The target is a core-binding (CB) domain-containing protein from Acidobacteriota, possibly just one domain of it. The site is mostly helical, with a short connecting loop and the N-terminus also taking part.

Target sequence: MTEMRKRMIESLQPAGFSERTQEAYVRAGRRLAEHYHKSPDLITEEELRQYFLYIKNVKKYARPTTTIALCGIKFFFEKTLGTRWDDL

The binder is an antibody Fv, starting from: VH: QVQLVQSGAEVKKPGASVKVSCKASGYTFDGGFMEWVRQAPRQGLEWMGEINPQSGATRLNQKFKDRVTMTRDTSTSTVYMELSSLRSEDTAVYYCARPKDNILMAYWGQGTLVTVSS VL: DIVMTQTPLSLSVTPGQPASISCRSSQSLDDSSFYIYLYWYLHKPGQPPQLLIYEVSNRASGVPDRFSGSGSGTDFTLKISRVEAEDVGVYYCMQSSSGILTFGGGTKVEIK

Here is the predicted structure of the unmutated complex.
Amino acid sequence: MTEMRKRMIESLQPAGFSERTQEAYVRAGRRLAEHYHKSPDLITEEELRQYFLYIKNVKKYARPTTTIALCGIKFFFEKTLGTRWDDL
Amino acid sequence: QVQLVQSGAEVKKPGASVKVSCKASGYTFDGGFMEWVRQAPRQGLEWMGEINPQSGATRLNQKFKDRVTMTRDTSTSTVYMELSSLRSEDTAVYYCARPKDNILMAYWGQGTLVTVSS
Amino acid sequence: DIVMTQTPLSLSVTPGQPASISCRSSQSLDDSSFYIYLYWYLHKPGQPPQLLIYEVSNRASGVPDRFSGSGSGTDFTLKISRVEAEDVGVYYCMQSSSGILTFGGGTKVEIK
């Protein structure tokens, strides 16, 4: 397990989410990192915007799945990385 | 099955430009990035940059940033790499490569020899 | 940019004998990412490069199990348990963790 993935899991544990929600959030972070094949802290706001267009338009994820991905990625940036989400 | 077919070999003079095409057949829109890699004679592999064929966004090796342009045509599943202000050291085989299931450079084109000579 | 240093530069191997190729990165590849984005490619004469190993240790489809990858941090290794004539070529490691893809300098494997 890489340090970044470990940090996300450790951030989720005190947050009060269900186990299913924690797993979905980790999966969302993982898929984002796979998509860009680089350290997630290097992913820009424009790259995030393009990723959500991609999962909607190319992968054709349903709205609930997209919402879970958005929430998980938002959590990752705000709570694991400490980045201000409103810049995204 | 999946093939990347590149344009044919080219001979150019110093100062000219070359545009290499790479067409995907057996096409998949998995959102993967097309990579461009070259190999000069008796040299190793050198990454030139990548293009996201969905958005057209690129990330370029700083070495080539001022001379390379990458574009795509989504209607034909084709990406292009154009290298300008050619020098003799740009003589190389140029490859395109794309991922399978987010695994980088799993599929490679046949290569395009570009020879720069006076 | 993360510099990838391969050793040795070349190997001359008796058929059936093992080979080992080292790849070292100038920075740790597992400190700041979800995966260790370390790959191995083989460039055989007259062919385009081919993927052998992805994410340190996973064999690509169709790659024989005599190829194995290992490592973490800055030190990575490709092993061929028994070299065959078809394994001749130049082996490259590559990383993508920095968002800039960099290859090692290559290791030429020959049969003697």
């Amino acid at each position: 397990m890489t340090e970044m993935r470990k940090r996300m899991i450790e951030s989720l544990q005190p947050a009060g989410f269900s186990e299913r929600t924690q797993e979905a959030y980790v999966r969302a972070g993982r898929r984002l990192a796979e998509h860009y094949h680089k350290s997630p802290d290097l992913i820009t706001e424009e790259e995030l915007r393009q990723y959500f267009l991609y999962i909607k338009n190319v992968k054709k994820y349903a709205r609930p799945t997209t919402t879970i991905a958005l929430c998980g990625i938002k959590f990752f940036f705000e709570k694991t990385l400490g980045t201000r989400w409103d810049d995204l | 099955q999946v093939q990347l077919v590149q344009s044919g070999a080219e001979v150019k003079k110093p100062g000219a430009s070359v545009k290499v095409s790479c067409k995907a057949s057996g096409y998949t829109f998995d959102g993967g990035f097309m990579e461009w890699v070259r190999q000069a004679p008796r040299q190793g592999l050198e990454w030139m940059g990548e293009i996201n064929p969905q958005s057209g966004a690129t990330r370029l090796n700083q070495k080539f940033k001022d001379r390379v342009t990458m574009t795509r045509d989504t209607s034909t599943s084709t990406v292009y790499m154009e290298l300008s202000s050619l020098r003799s050291e740009d003589t190389a085989v140029y490859y395109c490569a794309r991922p399978k299931d987010n695994i980088l450079m799993a599929y490679w084109g046949q290569g395009t020899l570009v020879t720069v000579s006076s | 940019d993360i510099v990838m240093t391969q050793t040795p530069l070349s190997l001359s191997v008796t058929p059936g004998q093992p080979a080992s190729i080292s790849c070292r990165s100038s920075q740790s590849l597992d400190d700041s990412s979800f995966y260790i984005y370390l790959y191995w490619y083989l460039h055989k004469p007259g062919q385009p490069p081919q993927l052998l190993i992805y994410e340190v240790s996973n064999r690509a489809s169709g790659v024989p199990d005599r190829f194995s990858g290992s490592g973490s941090g800055t030190d990575f290794t490709l092993k061929i348990s028994r070299v065959e004539a078809e394994d001749v070529g130049v082996y490259y490691c590559m990383q993508s963790s920095s968002g800039i893809l960099t290859f090692g300098g290559g290791t030429k494997v020959e049969i003697k």

Binder residues are marked HC (heavy chain) or LC (light chain), and unmarked residues belong to the target. Numbering is sequential along each chain. Nothing here is measured: structures and outcomes alike come from prediction. Each candidate is made from the best design so far and ranked against it.

The first candidate is HC Q54→F / LC S96→T. The glutamine, in CDR-H2, rests on V58, and the serine, in CDR-L3, hydrogen-bonds to the H37 backbone. Owing to these mutations, the modelled complex strengthens, and both are kept. The phenylalanine spans L53, Y54 and V58, while the threonine retains the bond and also leans on H37. Added nonpolar contact probably helps, though neither mutation is tested alone.

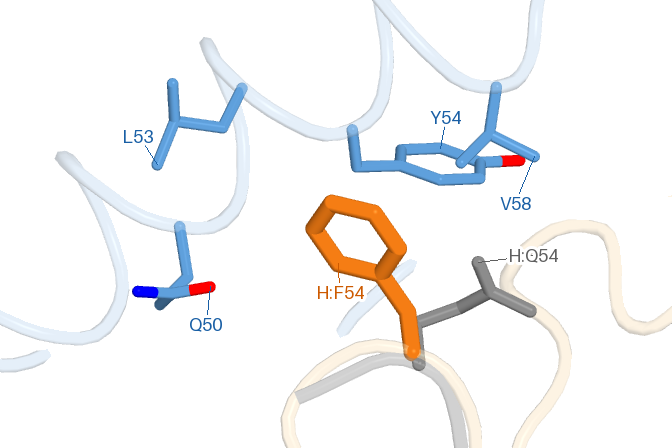
HC Q54→F beside Q50, L53, Y54 and V58, with the old side chain gray, the new one orange and target residues blue. Each close-up shows one of several predicted models, with close polar atoms joined by dashes; a bond that most other predictions lack is treated as absent in the text.

HC L104→K / LC Y37→F replaces a CDR-H3 leucine lying against H37 and a CDR-L1 tyrosine that bonds to the A33 backbone and contacts A33, H37 and K38. The predicted outcome is a large loss of binding. The binder cannot be placed reliably. A charge in the leucine's place may be costly, but the two effects are not separated.

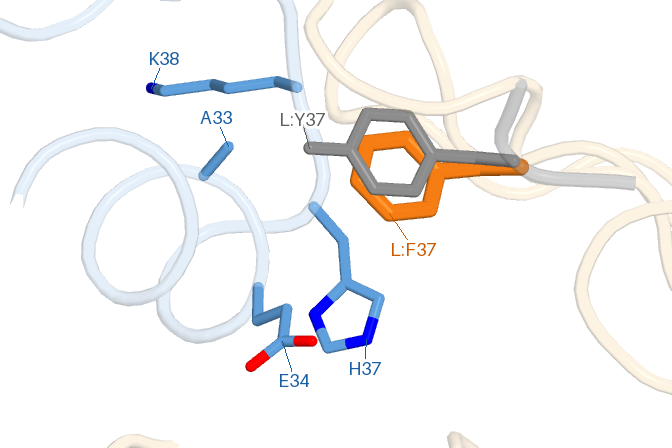
LC Y37→F beside A33, E34, H37 and K38.

HC F33→P removes a CDR-H1 ring that covers H35, Y36 and H37. The mutation is expected to make the Fv bind worse. Proline only grazes the two histidines, and HC E50 loses its hydrogen bond to H37, suggesting that the ring both fills space and steadies neighbouring contacts.

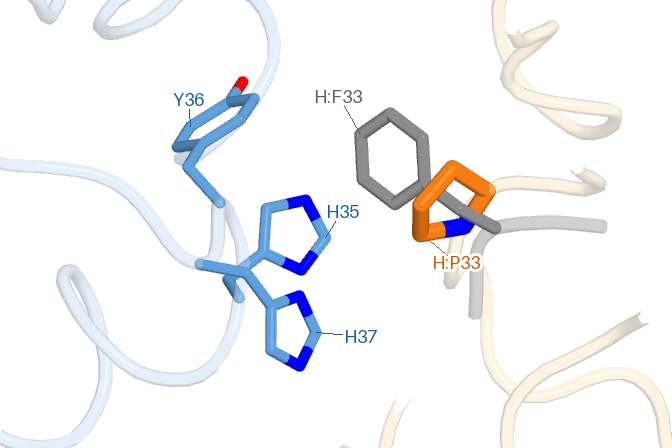
HC F33→P with H35, Y36 and H37.

Consider HC F54→T / HC L104→Y, where the phenylalanine contacts L53, Y54 and V58 and the leucine contacts H37. Relative to the best design so far, predicted affinity is sharply lowered. No dependable pose emerges. Threonine may cover too little of its patch, or tyrosine may crowd H37.

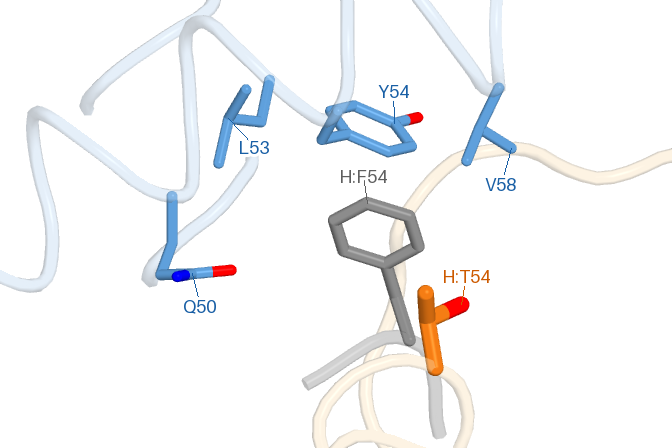
HC F54→T, laid onto the earlier design's pose, with Q50, L53, Y54 and V58.

HC L104→P / LC S98→D changes the same leucine on H37, plus a CDR-L3 serine that skims K38 and L42. Under this variant, interaction with the target is predicted to be disfavoured. Proline makes no lasting contact and aspartate stays as peripheral as serine, so lost leucine packing is the likelier cause.

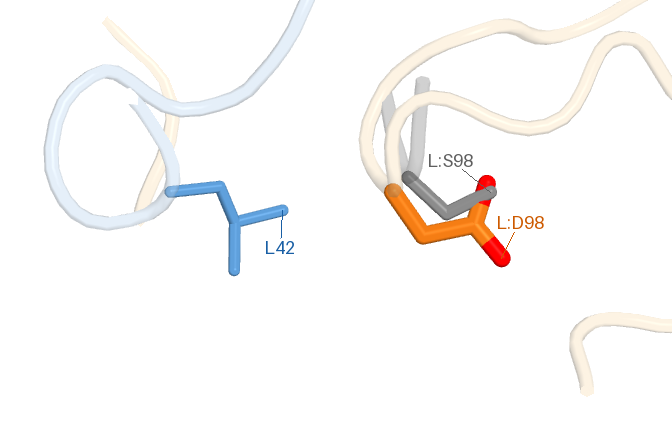
LC S98→D near L42.

HC F33→S / HC E35→H alters the ring over H35, Y36 and H37 and a CDR-H1 glutamate at the fringe of H37. Owing to the pair, the computed complex weakens. Its geometry is uncertain, though losing the ring would fit the earlier proline result at HC 33.

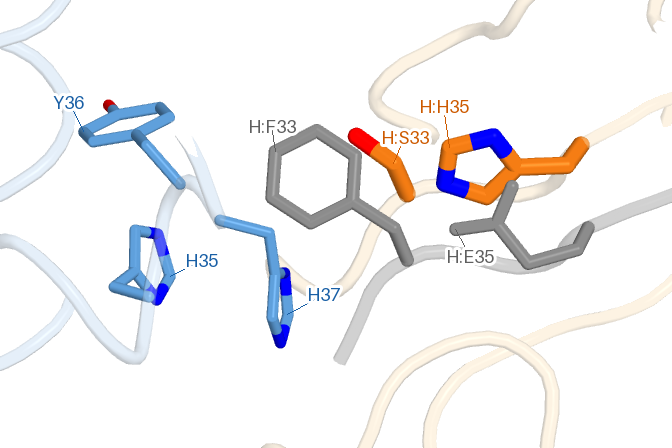
HC F33→S / HC E35→H with H35, Y36 and H37.

LC D30→L / LC Y35→Q lies in CDR-L1. The aspartate touches T2 and pairs backbones with E3, while the tyrosine bonds to R30 and lies along R30 and E34. The outcome is a predicted loss of binding. Without a trustworthy pose, the loss of the tyrosine's broad face is only a possible explanation.

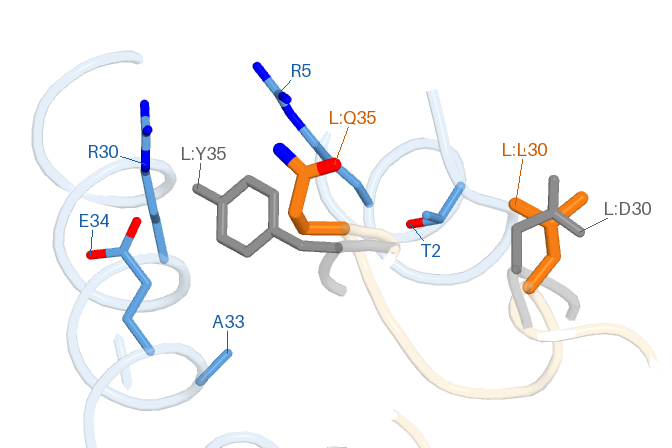
LC D30→L / LC Y35→Q, laid onto the earlier design's pose, with T2, R5, R30, A33 and E34.

In LC F34→Y / LC T96→F, the original phenylalanine sits in a pocket formed by M4, R5, M8, G29, R30, A33, P40 and F76, and the threonine touches H37 and bonds to its backbone. These mutations make the Fv bind far worse in the prediction, and its placement is unresolved. The largely nonpolar pocket may reject a hydroxyl, or a ring at LC 96 may be too bulky.

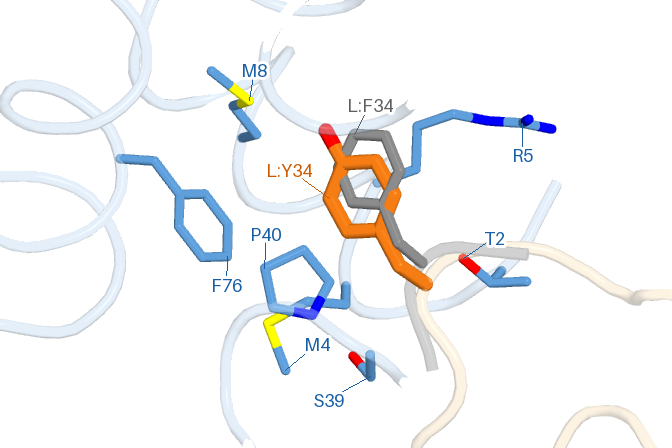
LC F34→Y among T2, M4, R5, M8, S39, P40 and F76.

Consider HC N102→G, at a CDR-H3 asparagine resting on E34. Computed affinity is neither appreciably raised nor lowered, and the mutation is not kept. Glycine hardly reaches E34, so this contact seems to contribute little.

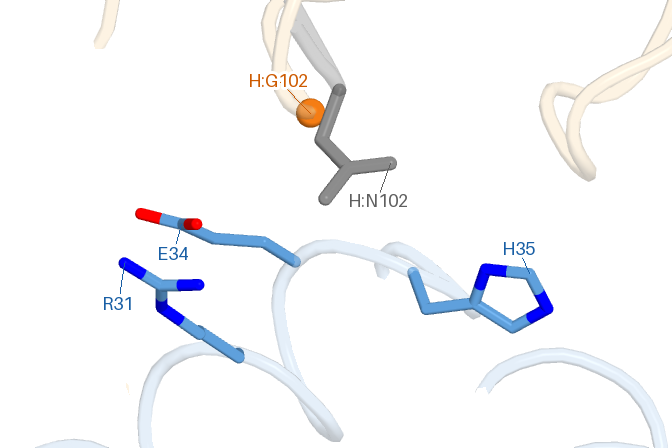
HC N102→G near R31, E34 and H35.

HC E35→D / LC S32→P shortens the glutamate bordering H37 and replaces a CDR-L1 serine whose backbone bonds to S39. Under this variant, the modelled interaction is strongly disfavoured. New contacts cannot be assigned. Proline, rigid and lacking an amide hydrogen, may distort the loop, although the aspartate could also contribute.

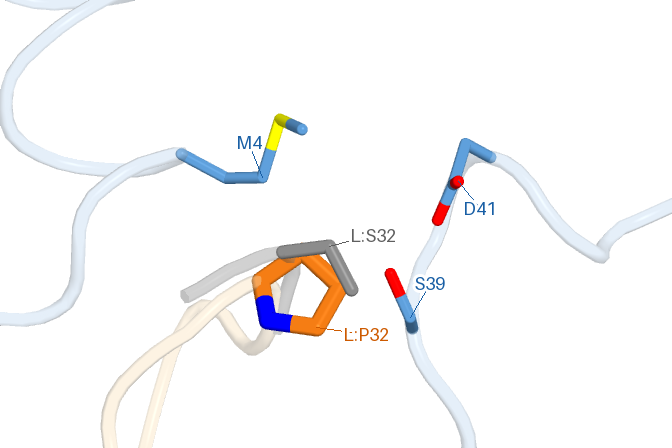
LC S32→P near M4, S39 and D41.

LC D30→T / LC Y37→S changes the aspartate contacting T2 and E3 and the tyrosine contacting A33, H37 and K38. Owing to these mutations, the predicted complex strengthens, and both carry forward. Threonine keeps the backbone bond with E3, while serine has no consistent partner. Elsewhere, LC E55 gains a salt bridge to R30, LC G99 pairs backbones with H37, and HC E50 settles against H37, while LC Y35 and LC T96 each lose a hydrogen bond. Removing the bulky tyrosine may let the interface reseat, but its share is not isolated.

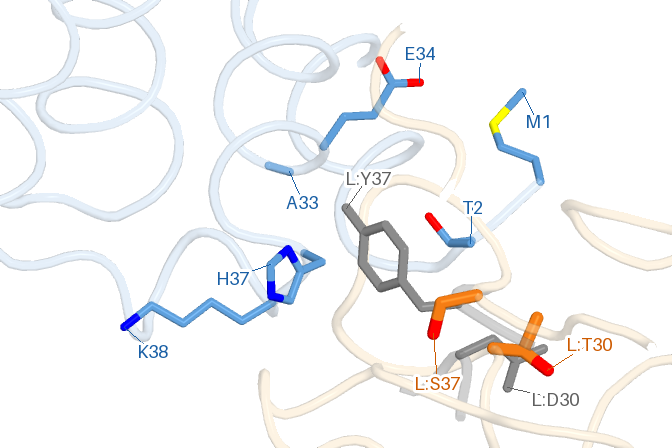
LC D30→T / LC Y37→S with M1, T2, A33, E34, H37 and K38.

HC G31→D adds a side chain where CDR-H1 bonds to Y54 through its backbone. The outcome is a large predicted gain in binding, and this becomes the best design so far. Aspartate hydrogen-bonds to Y54, lies against Y54 and V58, and forms a salt bridge with K59. Nearby, HC S55 now meets Q50. The carboxylate probably suits this spot because it can engage both a tyrosine and a lysine.

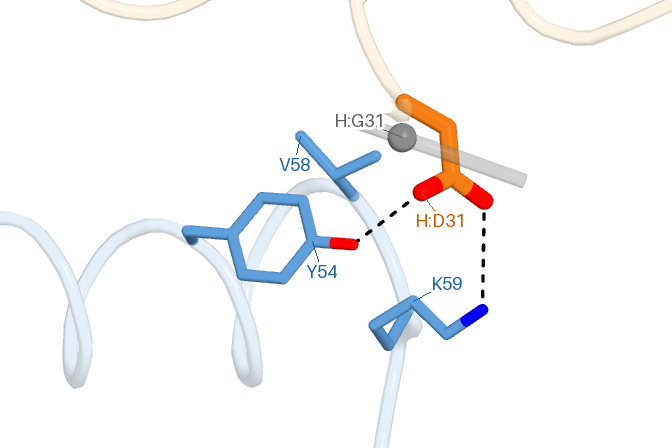
HC G31→D with Y54, V58 and K59.

HC F33→N puts a small amide in place of the ring on H35, Y36 and H37. It makes the Fv bind far worse, as modelled. Asparagine merely brushes H35, and H37 loses its packing with HC E50 and its bond to HC R59. The side chain is probably too small and polar to cover this surface.

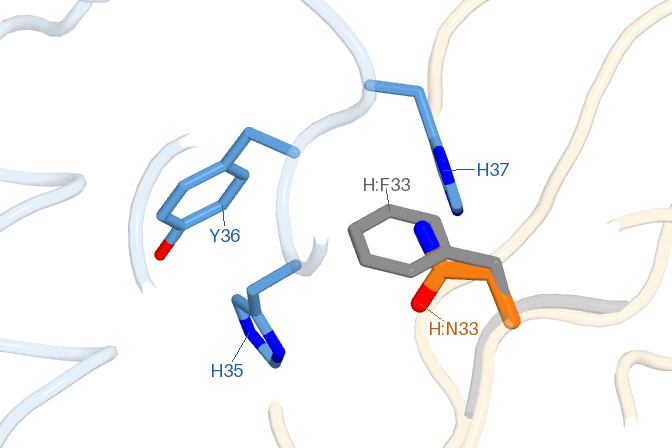
HC F33→N with H35, Y36 and H37.

Consider HC F33→R / LC S32→I, changing that same ring and the serine bonded to S39. Predicted affinity is greatly lowered. Isoleucine preserves the backbone bond. Arginine bonds to the H35 and Y36 backbones but leaves H37, as does HC E50, so the new hydrogen bonds apparently cannot replace aromatic packing.

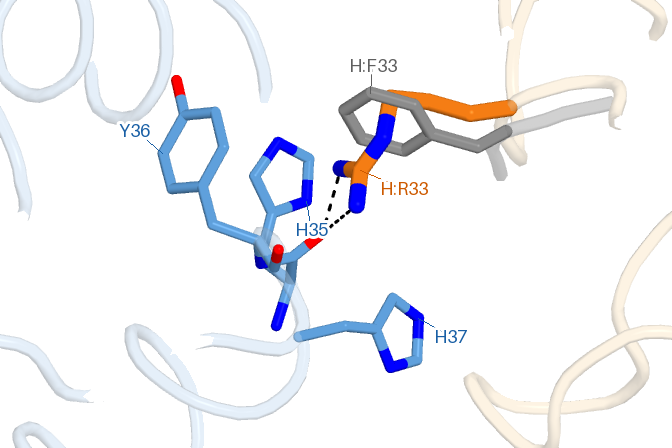
HC F33→R with H35, Y36 and H37.

HC F33→W enlarges the ring over H35, Y36 and H37. Under this variant, the computed interaction is essentially unaffected, and phenylalanine stays. Tryptophan covers Y36 and H37 and bonds to the H35 backbone, which suggests that an aromatic face is what matters.

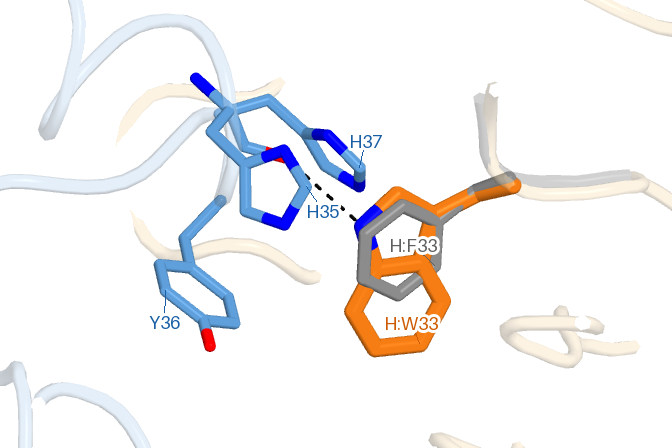
HC F33→W with H35, Y36 and H37.

HC N102→L / LC F34→W alters the asparagine on E34 and the phenylalanine in the pocket around M8 and F76. Owing to the pair, the modelled complex weakens. Leucine still meets E34, and tryptophan keeps the pocket contacts and adds V26, though HC R59 loses its bond to H37. These contacts do not clearly explain the decline.

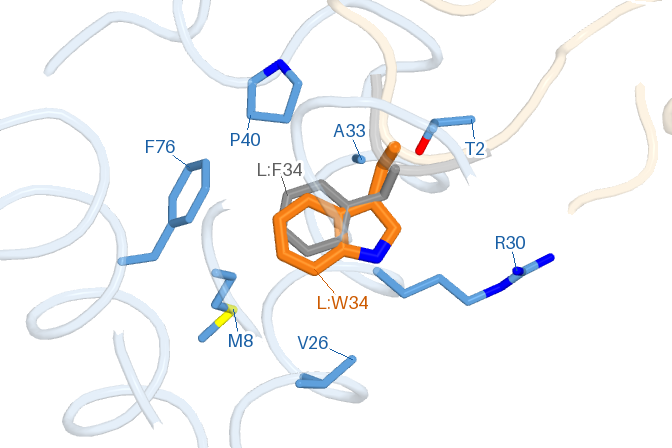
LC F34→W among T2, M8, V26, R30, A33, P40 and F76.

HC F33→R / LC E55→D replaces the ring on H35, Y36 and H37 and a CDR-L2 glutamate that pairs with R30 near the like-charged E34. The computed outcome is a large loss of binding. Aspartate keeps both charge relationships, whereas arginine again gives up H37 and HC E50 disengages, making the arginine the likelier cause.

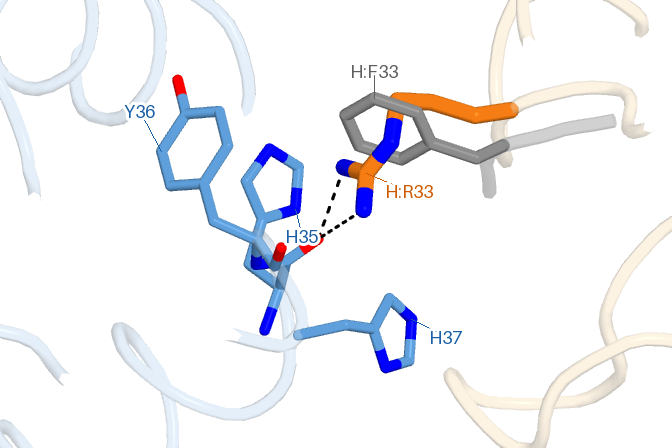
HC F33→R beside H35, Y36 and H37.

In HC R59→Q / LC S32→M, the original CDR-H2 arginine bonds to H37 and pairs with E47 but lies near the positive K38, and the serine backbone bonds to S39. The mutations are predicted to make the Fv bind much as before, and are not kept. Glutamine scarcely reaches K38, while methionine keeps the bond and adds contact with M4. That contact, or relief of repulsion, may offset the lost arginine bonds.

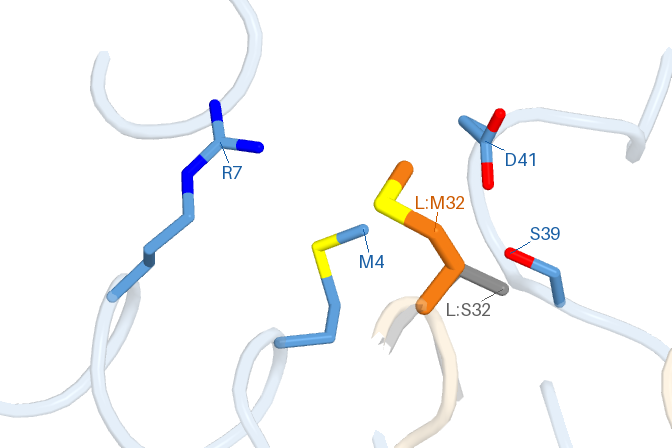
LC S32→M near M4, R7, S39 and D41.

The best design overall carries HC G31→D / HC Q54→F / LC D30→T / LC Y37→S / LC S96→T. It is predicted to bind far better than the start, with a confidently modelled interface.

Final sequence: VH: QVQLVQSGAEVKKPGASVKVSCKASGYTFDDGFMEWVRQAPRQGLEWMGEINPFSGATRLNQKFKDRVTMTRDTSTSTVYMELSSLRSEDTAVYYCARPKDNILMAYWGQGTLVTVSS VL: DIVMTQTPLSLSVTPGQPASISCRSSQSLTDSSFYISLYWYLHKPGQPPQLLIYEVSNRASGVPDRFSGSGSGTDFTLKISRVEAEDVGVYYCMQTSSGILTFGGGTKVEIK

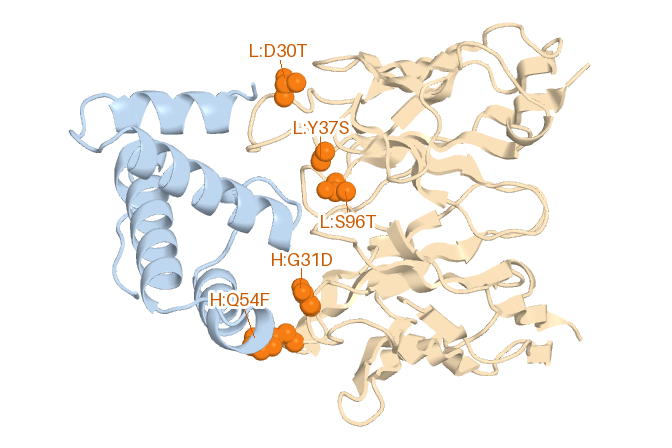
The whole final complex, with the target pale blue, the binder pale orange and side chains that differ from the start as orange spheres.

The predictions favour aromatic anchors on this target. The clearest is phenylalanine or tryptophan at HC 33, over H35, Y36 and H37. Phenylalanine also suits LC 34, in the pocket around M8 and F76, and HC 54, against L53, Y54 and V58, although that evidence comes from paired mutations. Aspartate at HC 31, facing Y54 and K59, is the best-supported polar choice. Around H37, the favoured design keeps HC E50, HC L104 and a compact threonine at LC 96. Serine at LC 37 together with threonine at LC 30 is also favoured, and comes with a salt bridge from LC E55 to R30. HC 102 and HC 59 appear more forgiving.

The predictions argue against proline or polar replacements at HC 33. Less certainly, since each comes with a second mutation, they also disfavour lysine, tyrosine or proline at HC 104, larger side chains at LC 34 or LC 96, glutamine at LC 35 and proline at LC 32.